Side-chain preferences of a minibinder against a dATP/dGTP diphosphohydrolase N-terminal domain

A phenylalanine on an exposed helix marked one end of the binding site, which ran past a row of small and aliphatic residues to a polar patch and a tryptophan. The target was a dATP/dGTP diphosphohydrolase N-terminal domain-containing protein from a marine sediment metagenome, and the binder was a helical miniprotein of 94 residues.

Target sequence: MTKIENLFDKAMSGKGHRPVTNQEKIIEEILAEREYQDHKWGGPEHDDTHSNHDWGVYIIKHLGKAFAKPLEFRTQMIKVAALAVAAAEWHDRGQRK

Starting binder: SEEEEEKRQAADLSVVIDLYIAIFKSAMKEMKPTPKMEPYIKEARELIAEYRKLKKDGKDTAKRLIKLSNALQKALTKIRKIKHGEDPDDDDDR

The predicted pose of the binder on its target:
């Protein structure tokens, strides 16, 4: 058994057995919401119709829902985060305006 | 206390409405209104005036601000949808 094989076995073993953190669970929920939104509204083709103001209105809409319905706070924050990711992707595609 | 929670909620909702006002004012400077948009632009202005009167009179309860916030959001969204040739009555989240 070579030293390299032992290091590889140790790396694979350690990675496969640790618990998923709460932050990791939340990030996965944000990604699932991103996928849901793209499926429902369309991906870049739809998003590229937005201006900076449009992204602002939709993010604030979900923030407002979170304040209006405290039991929905967590769910609405996941939606806000997903919208922020989509807005950043929109910006990176050069769709300013 | 319940009274403190309602005041906190009203304060949080005032922040939301102030953000909508800032967006509305910025958007009006950057876009050319069309006749189809005008009823919703007028509605947004009237909702903002109502909000300011409620604050001035000390009547800005959480319940009233929730209704105002929802109505203002809907007016802004309809203006956006008209700008993009979409159905203004569609209640989409994005």
């Amino acid at each position: 058994m070579t030293k390299i094989e032992n290091l590889f076995d140790k790396a694979m073993s350690g990675k496969g057995h640790r618990p998923v953190t709460n932050q990791e669970k939340i990030i996965e929920e944000i990604l699932a919401e991103r996928e849901y939104q793209d499926h429902k509204w369309g991906g870049p083709e739809h998003d590229d119709t937005h201006s900076n103001h449009d992204w602002g209105v939709y993010i604030i809409k979900h923030l407002g829902k979170a304040f209006a319905k405290p039991l929905e706070f967590r769910t609405q924050m996941i939606k806000v985060a997903a919208l922020a990711v989509a807005a950043a992707e929109w910006h990176d595609r050069g769709q300013r305006k | 206390s319940e009274e403190e929670e309602e005041k906190r909620q009203a304060a949080d909702l005032s922040v939301v409405i102030d953000l909508y006002i800032a967006i509305f004012k910025s958007a009006m400077k950057e876009m050319k209104p069309t006749p189809k948009m005008e009823p919703y632009i007028k509605e947004a202005r009237e909702l903002i005036a109502e909000y300011r009167k409620l604050k001035k009179d000390g009547k800005d309860t959480a319940k009233r601000l929730i209704k105002l916030s929802n109505a203002l959001q809907k007016a802004l969204t309809k203006i956006r949808k008209i700008k993009h040739g979409e159905d203004p009555d569609d209640d989409d989240d994005r």

All structures and effects of sequence changes were predicted by computer, not measured. Binder helix 1 lay along the target from His53 to Phe67, helix 3 ran beside it, and the C-terminal tail reached target Trp41. Each mutant was made from, and compared with, the best design so far, called the reference. Substitutions always refer to the binder, and their contact partners belong to the target.

The first mutant was V16G/D93R. Val16 in helix 1 sat against target Leu63, Gly64 and Phe67, while Asp93 in the tail touched His62 and formed salt bridges with Lys61 and Lys65. Grafting the pair onto the starting design greatly loosened its predicted grip, and no reliable binding mode emerged. Glycine probably emptied a hydrophobic contact and destabilized the helix, while arginine brought positive charge toward the lysines.

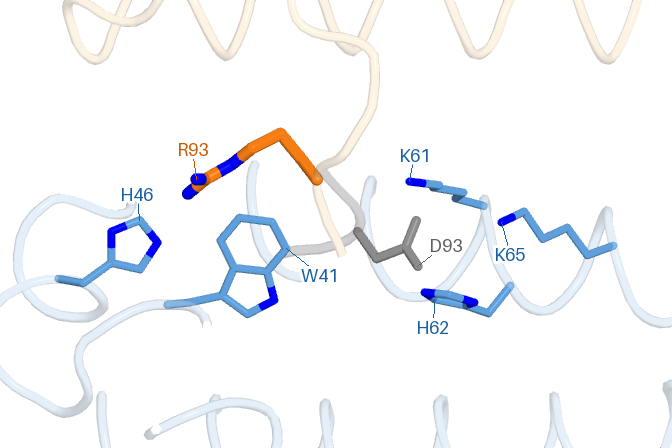
D93R near target Lys61, His62 and Lys65, with the old side chain gray, the new one orange and target residues blue. In every panel, a dashed line is a polar contact in that particular model; the text follows the consensus of the predictions, so the two can differ.

In Q9K/R94S, Gln9 of helix 1 had hydrogen-bonded to the backbone of target Phe67. The terminal Arg94 had lain against Gln37, Trp41 and Leu83 and paired with Asp38 and Asp47. With these swapped in, the design came out a weaker predicted binder. Its placement was uncertain, but serine was presumably too small to replace arginine's contacts.

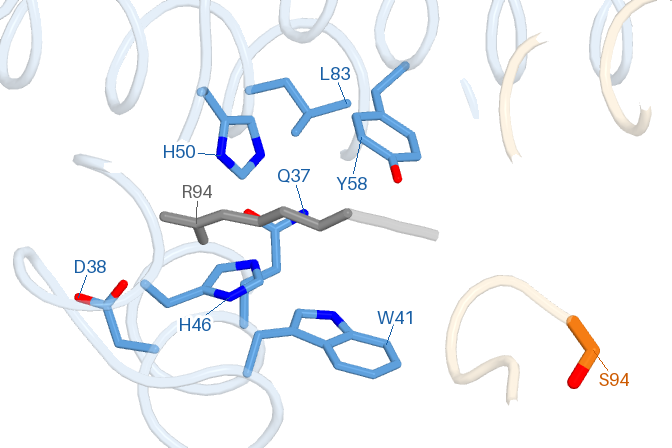
R94S laid onto the earlier design's pose, near target Asp38, Trp41 and Leu83.

Y20R/T77L replaced Tyr20 in helix 1, which covered target Val57 and Ile60 and hydrogen-bonded to the Lys61 backbone, and Thr77 in helix 3, which grazed Val57 and Tyr58. If made, these substitutions were expected to compromise binding. The complex could not be modelled with confidence. A flexible, charged arginine was plausibly a poor substitute for a ring on that nonpolar surface.

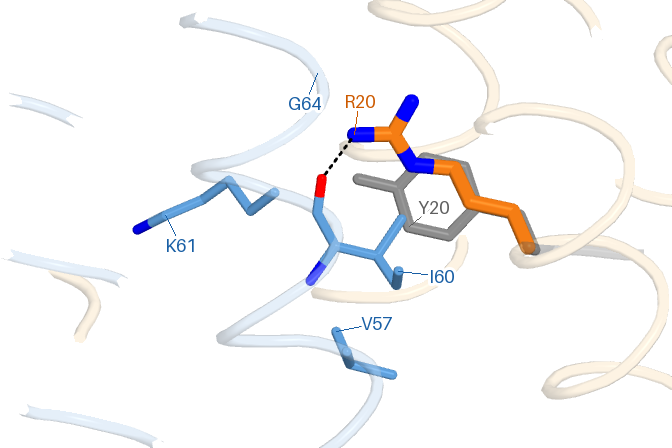
Y20R beside target Val57, Ile60 and Lys61.

V16F/L19V enlarged Val16, which faced target Leu63, Gly64 and Phe67, and shortened Leu19, which rested on Ile60 a turn away. Adding both to the reference weakened its modelled hold and left no dependable pose. Helices approach closely over a glycine, so there may have been too little room for phenylalanine.

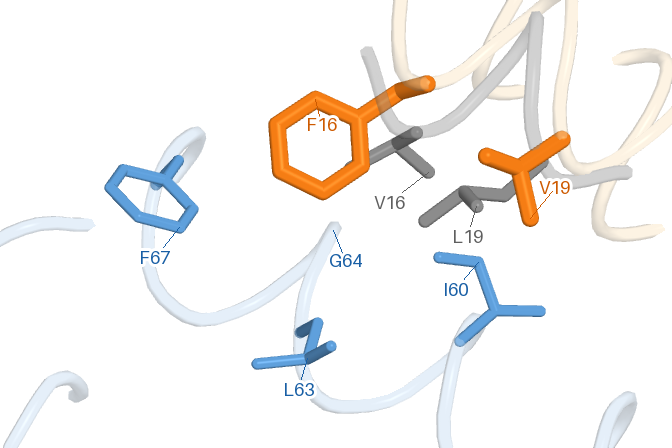
V16F/L19V opposite target Ile60, Leu63, Gly64 and Phe67.

I23L/I66A altered Ile23 in helix 1, which spanned target His53, Gly56, Val57 and Ile60, and Ile66 in helix 3, which met Ala68. The exchange gave a binder predicted to be weaker, with no well-defined position on the target. Either the changed branching at 23 or the lost bulk at 66 could have been responsible.

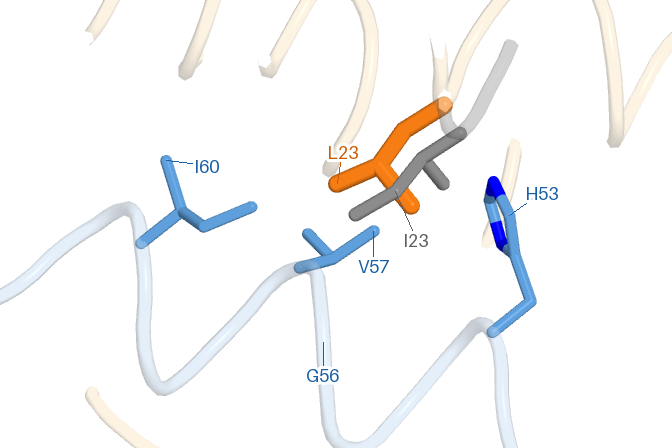
I23L among target His53, Gly56, Val57 and Ile60.

A27S/R80K changed Ala27, next to target His53, and Arg80 in helix 3, which hydrogen-bonded to Thr49 and His50, paired with Asp54 and leaned on Tyr58. Binding was predicted to be essentially untouched, and the starting design remained the reference. Ser27 only brushed His53, while Lys80 lay against Asp54 and hydrogen-bonded to Tyr58, which perhaps offset the lost bonds.

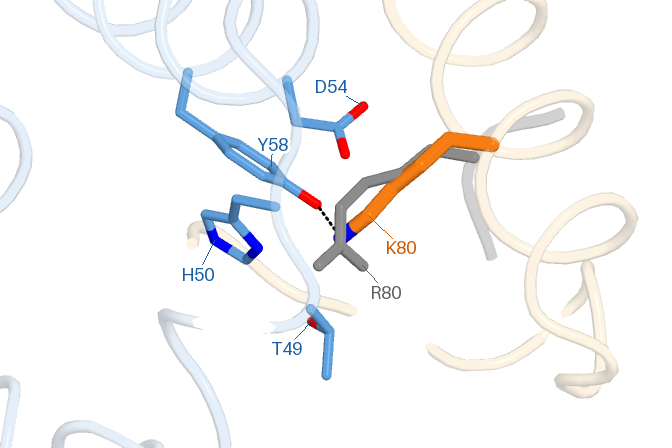
R80K near target Thr49, His50, Asp54 and Tyr58.

H84N/R94P replaced His84 in helix 3, hydrogen-bonded to target Asp54 and the Thr49 backbone, and Arg94, whose salt bridges came with a close approach to target Arg34. Grafting them on improved the predicted grip, and this mutant became the reference. Asn84 rested on Thr49, and Pro94 met Trp41 and Tyr58, its backbone bonding to Lys61. Binder Asp92 gained a salt bridge to target Lys40, although Arg80 lost its bridge to Asp54 and Asp93 its bridge to Lys61. A rigid, uncharged ring against the aromatics may have outweighed those losses, but neither substitution was tested alone.

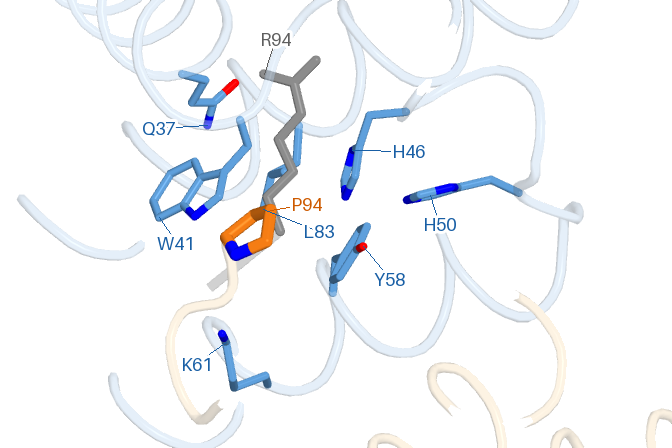
R94P beside target Trp41, Tyr58 and Lys61.

In R80H/P94L, Arg80 had contacted target Asp54 and Tyr58, and Pro94 had sat against Trp41 and Tyr58. Swapping these in made for weaker computed binding. Yet His80 hydrogen-bonded to Asp54 and Tyr58, and Leu94 additionally reached Gln37, Trp55 and Leu83. Binder Ile23 lost target Val57 and Asp92 lost a hydrogen bond to Trp41, but the contacts did not clearly explain the decline.

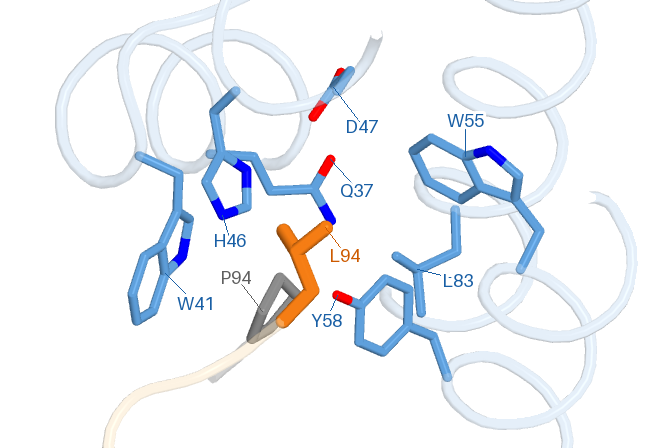
P94L among target Gln37, Trp41, Trp55, Tyr58 and Leu83.

I66V/P94R trimmed the isoleucine facing target Ala68 and returned the proline on Trp41 and Tyr58 to arginine. Binding was expected to suffer if both were made. Val66 still touched Ala68, and Arg94 recovered its salt bridges, but it again approached target Arg34, and binder Asp92 lost its pairing with Lys40. This fitted a preference for proline, though valine may have contributed.

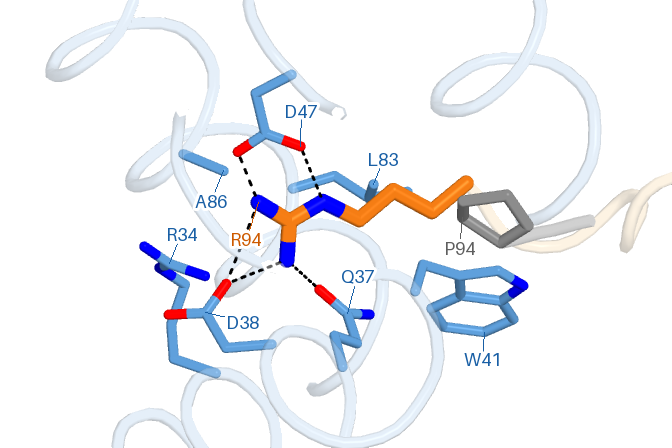
P94R near target Arg34, Asp38, Trp41 and Asp47.

L13Q/I23A involved Leu13, on target Phe67, and Ile23, over the stretch from His53 to Ile60. Built into the reference, the pair sharply loosened its predicted hold, and no trustworthy pose remained. A polar amide at one site and a lone methyl at the other probably stripped too much nonpolar surface from helix 1.

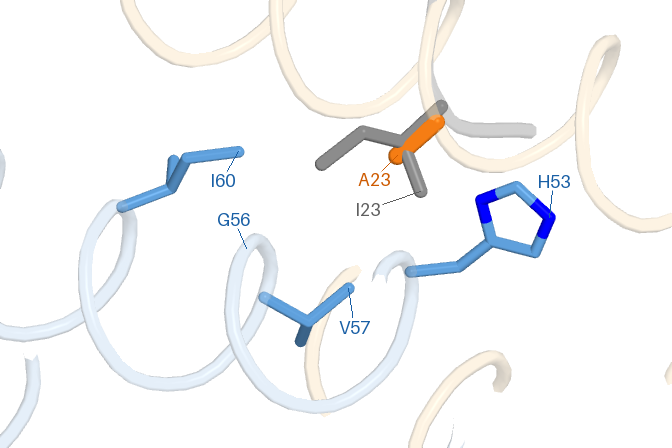
I23A facing target His53, Gly56, Val57 and Ile60.

D12F/N84L put hydrophobic residues in place of Asp12, which adjoined target Phe67, and Asn84, which adjoined Thr49. The design ended up a far weaker predicted binder and could not be placed reliably. Phenylalanine might have crowded Phe67, or leucine might have been ill suited to the polar patch around Thr49.

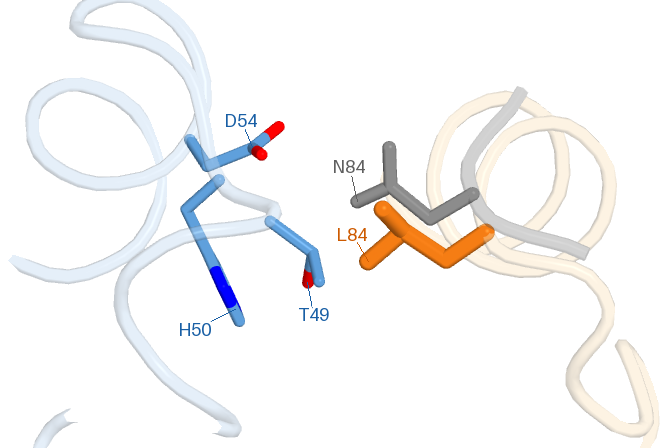
N84L near target Thr49, His50 and Asp54.

S26A/I66A removed the Ser26 hydroxyl, hydrogen-bonded to target His53, and cut back Ile66 at Ala68. These changes were predicted to impair binding. Ala26 made no lasting contact, whereas Ala66 still reached Ala68. The missing hydrogen bond was a plausible cause, although I66A had also appeared in an earlier weaker mutant.

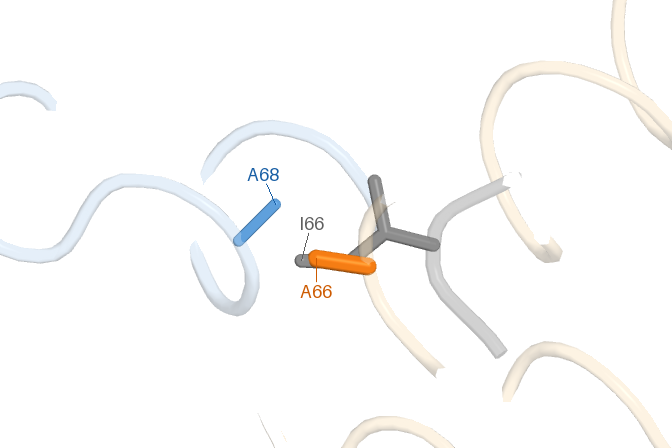
I66A opposite target Ala68.

L19V/Y20E changed Leu19, on target Ile60, and Tyr20, on Val57, Ile60 and the Lys61 backbone. Grafting these in slackened the modelled grip. Both new residues touched Ile60, but Glu20 lacked the Val57 contact and the backbone hydrogen bond. As with arginine, a charged side chain seemed unable to stand in for tyrosine, though L19V may have shared the cost.

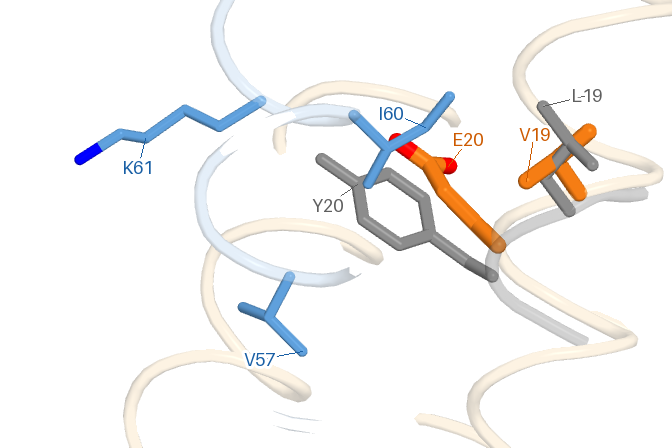
L19V/Y20E against target Val57, Ile60 and Lys61.

D12N/I23V neutralized Asp12 beside target Phe67 and shortened Ile23, which contacted His53, Gly56, Val57 and Ile60. The swap produced a stronger predicted binder, which became the reference. Asn12 stayed on Phe67, and Val23 kept only His53. Binder Glu30 now met His53, Asn84 bonded to the Thr49 backbone, and Asp93 paired with Lys61 again. A neutral amide may have suited the aromatic ring better, or valine, still beta-branched, may have let the helix settle differently.

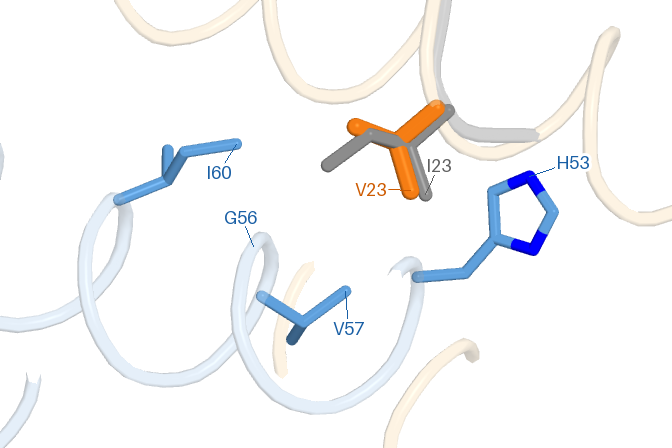
I23V near target His53, Gly56, Val57 and Ile60.

In L13M/K83R, Leu13 had touched target Phe67, and Lys83 in helix 3 had formed a salt bridge with Asp54. If made, the substitutions were expected to improve binding, and both were carried into the reference. Met13 reached Ala68 as well as Phe67, and Arg83 kept the bridge, although binder Val16 lost Leu63 and Asp93 lost its bridge to Lys61. Methionine's flexible reach and arginine's ability to engage a carboxylate broadly were both plausible reasons.

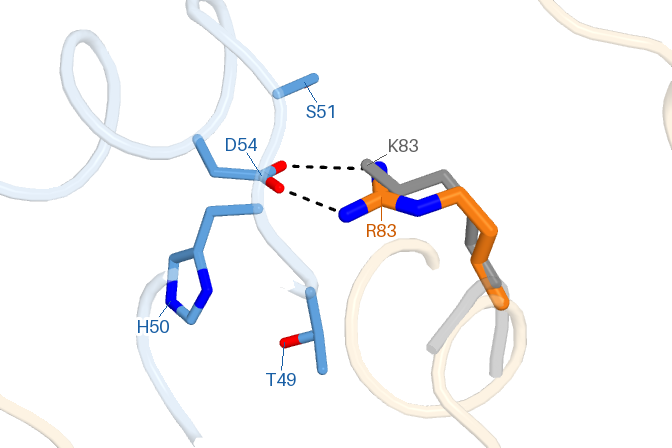
K83R near target Thr49, His50, Ser51 and Asp54.

K36R/D92E changed Lys36 in helix 2, which had no persistent target contact, and Asp92, which paired with target Lys40 and lay against Trp41. Adding them left the predicted grip about the same, and they were not kept. Arg36 likewise found no stable partner, while Glu92 retained Trp41 without the salt bridge, suggesting that the bridge mattered little.

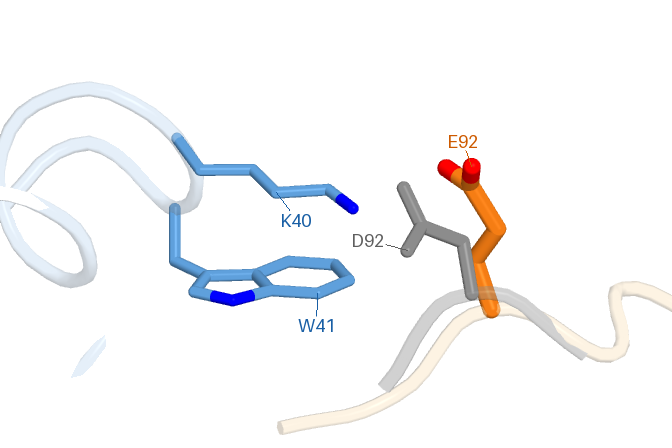
D92E beside target Lys40 and Trp41.

Q73H/D92E combined the same tail substitution with a change to Gln73 in helix 3, which rested on target Lys61. With these swapped in, the mutant was predicted to bind much like the reference, which stayed in place. His73 maintained the Lys61 contact and Glu92 again kept only Trp41, so both positions appeared to tolerate similar polar residues.

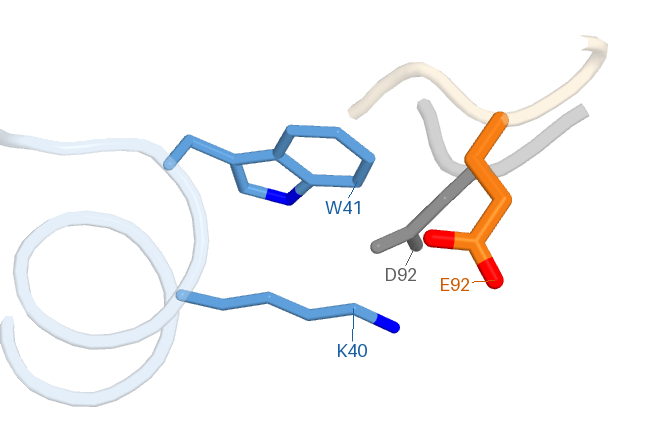
D92E in this mutant, with target Lys40 and Trp41.

M31Q/R83K altered Met31, a loop residue without a regular target partner, and Arg83, paired with target Asp54. Binding was computed to be compromised. Gln31 stayed uninvolved, and Lys83 kept the bridge and bonded to Ser51, but binder Asn84 lost its hydrogen bond to Thr49. Arginine may have supported that neighbouring bond better, though Met31 could also have mattered to the binder's fold.

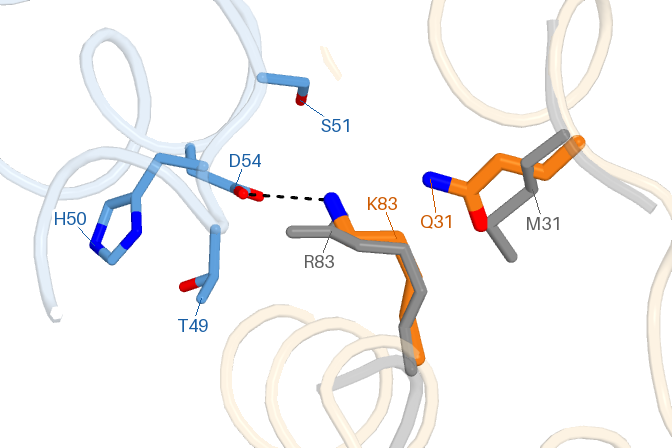
M31Q/R83K with target Thr49, His50, Ser51 and Asp54.

I66M/E86Y replaced Ile66, on target Ala68, and the loop residue Glu86, which skimmed His46. Grafting them onto the reference loosened its predicted grip severely. Met66 still met Ala68 and Tyr86 only grazed Thr49, but binder Met13 lost Phe67 and Ala68, and Gln9 lost its bond to the Ala68 backbone. The longer methionine may have nudged that end of helix 1 away, although the tyrosine could not be ruled out.

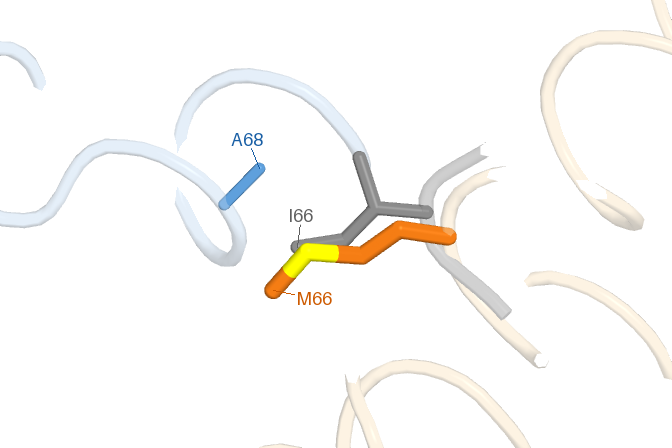
I66M opposite target Ala68.

The best design overall was D12N/L13M/I23V/K83R/H84N/R94P. It had a confidently modelled interface and was predicted to bind far better than the starting design.

Final binder: SEEEEEKRQAANMSVVIDLYIAVFKSAMKEMKPTPKMEPYIKEARELIAEYRKLKKDGKDTAKRLIKLSNALQKALTKIRKIRNGEDPDDDDDP

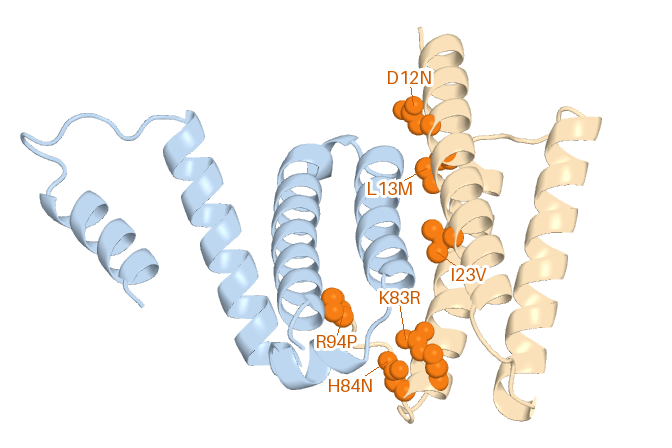
The final complex, with the target pale blue, the binder pale orange and side chains that differ from the start as orange spheres.

Because substitutions came in pairs, preferences at single positions remained inferences. The predictions favored a closely fitted nonpolar face on binder helix 1: methionine at 13 and valine at 16 around target Phe67, leucine at 19 and tyrosine at 20 over Ile60, and valine at 23 against His53. Neutral polar residues bordered that face, with binder Gln9 and Asn12 near target Phe67 and binder Ser26 bonded to His53. On helix 3 they favored isoleucine at 66 opposite target Ala68, arginine at 83 for Asp54 and asparagine at 84 for Thr49, with arginine or lysine at 80. In the tail, proline at 94 against target Trp41 and Tyr58 fared best, while positions 73 and 92 accepted conservative changes.

The predictions disfavored mutants with glycine or a large ring at 16, a charge at 20, alanine or leucine at 23, or any tested replacement of Ile66. The same held for those with glutamine at 13 or bulky hydrophobic residues at 12 and 84. Extra contacts and salt bridges did not reliably help, and this target appeared to reward side chains of closely matched size and shape.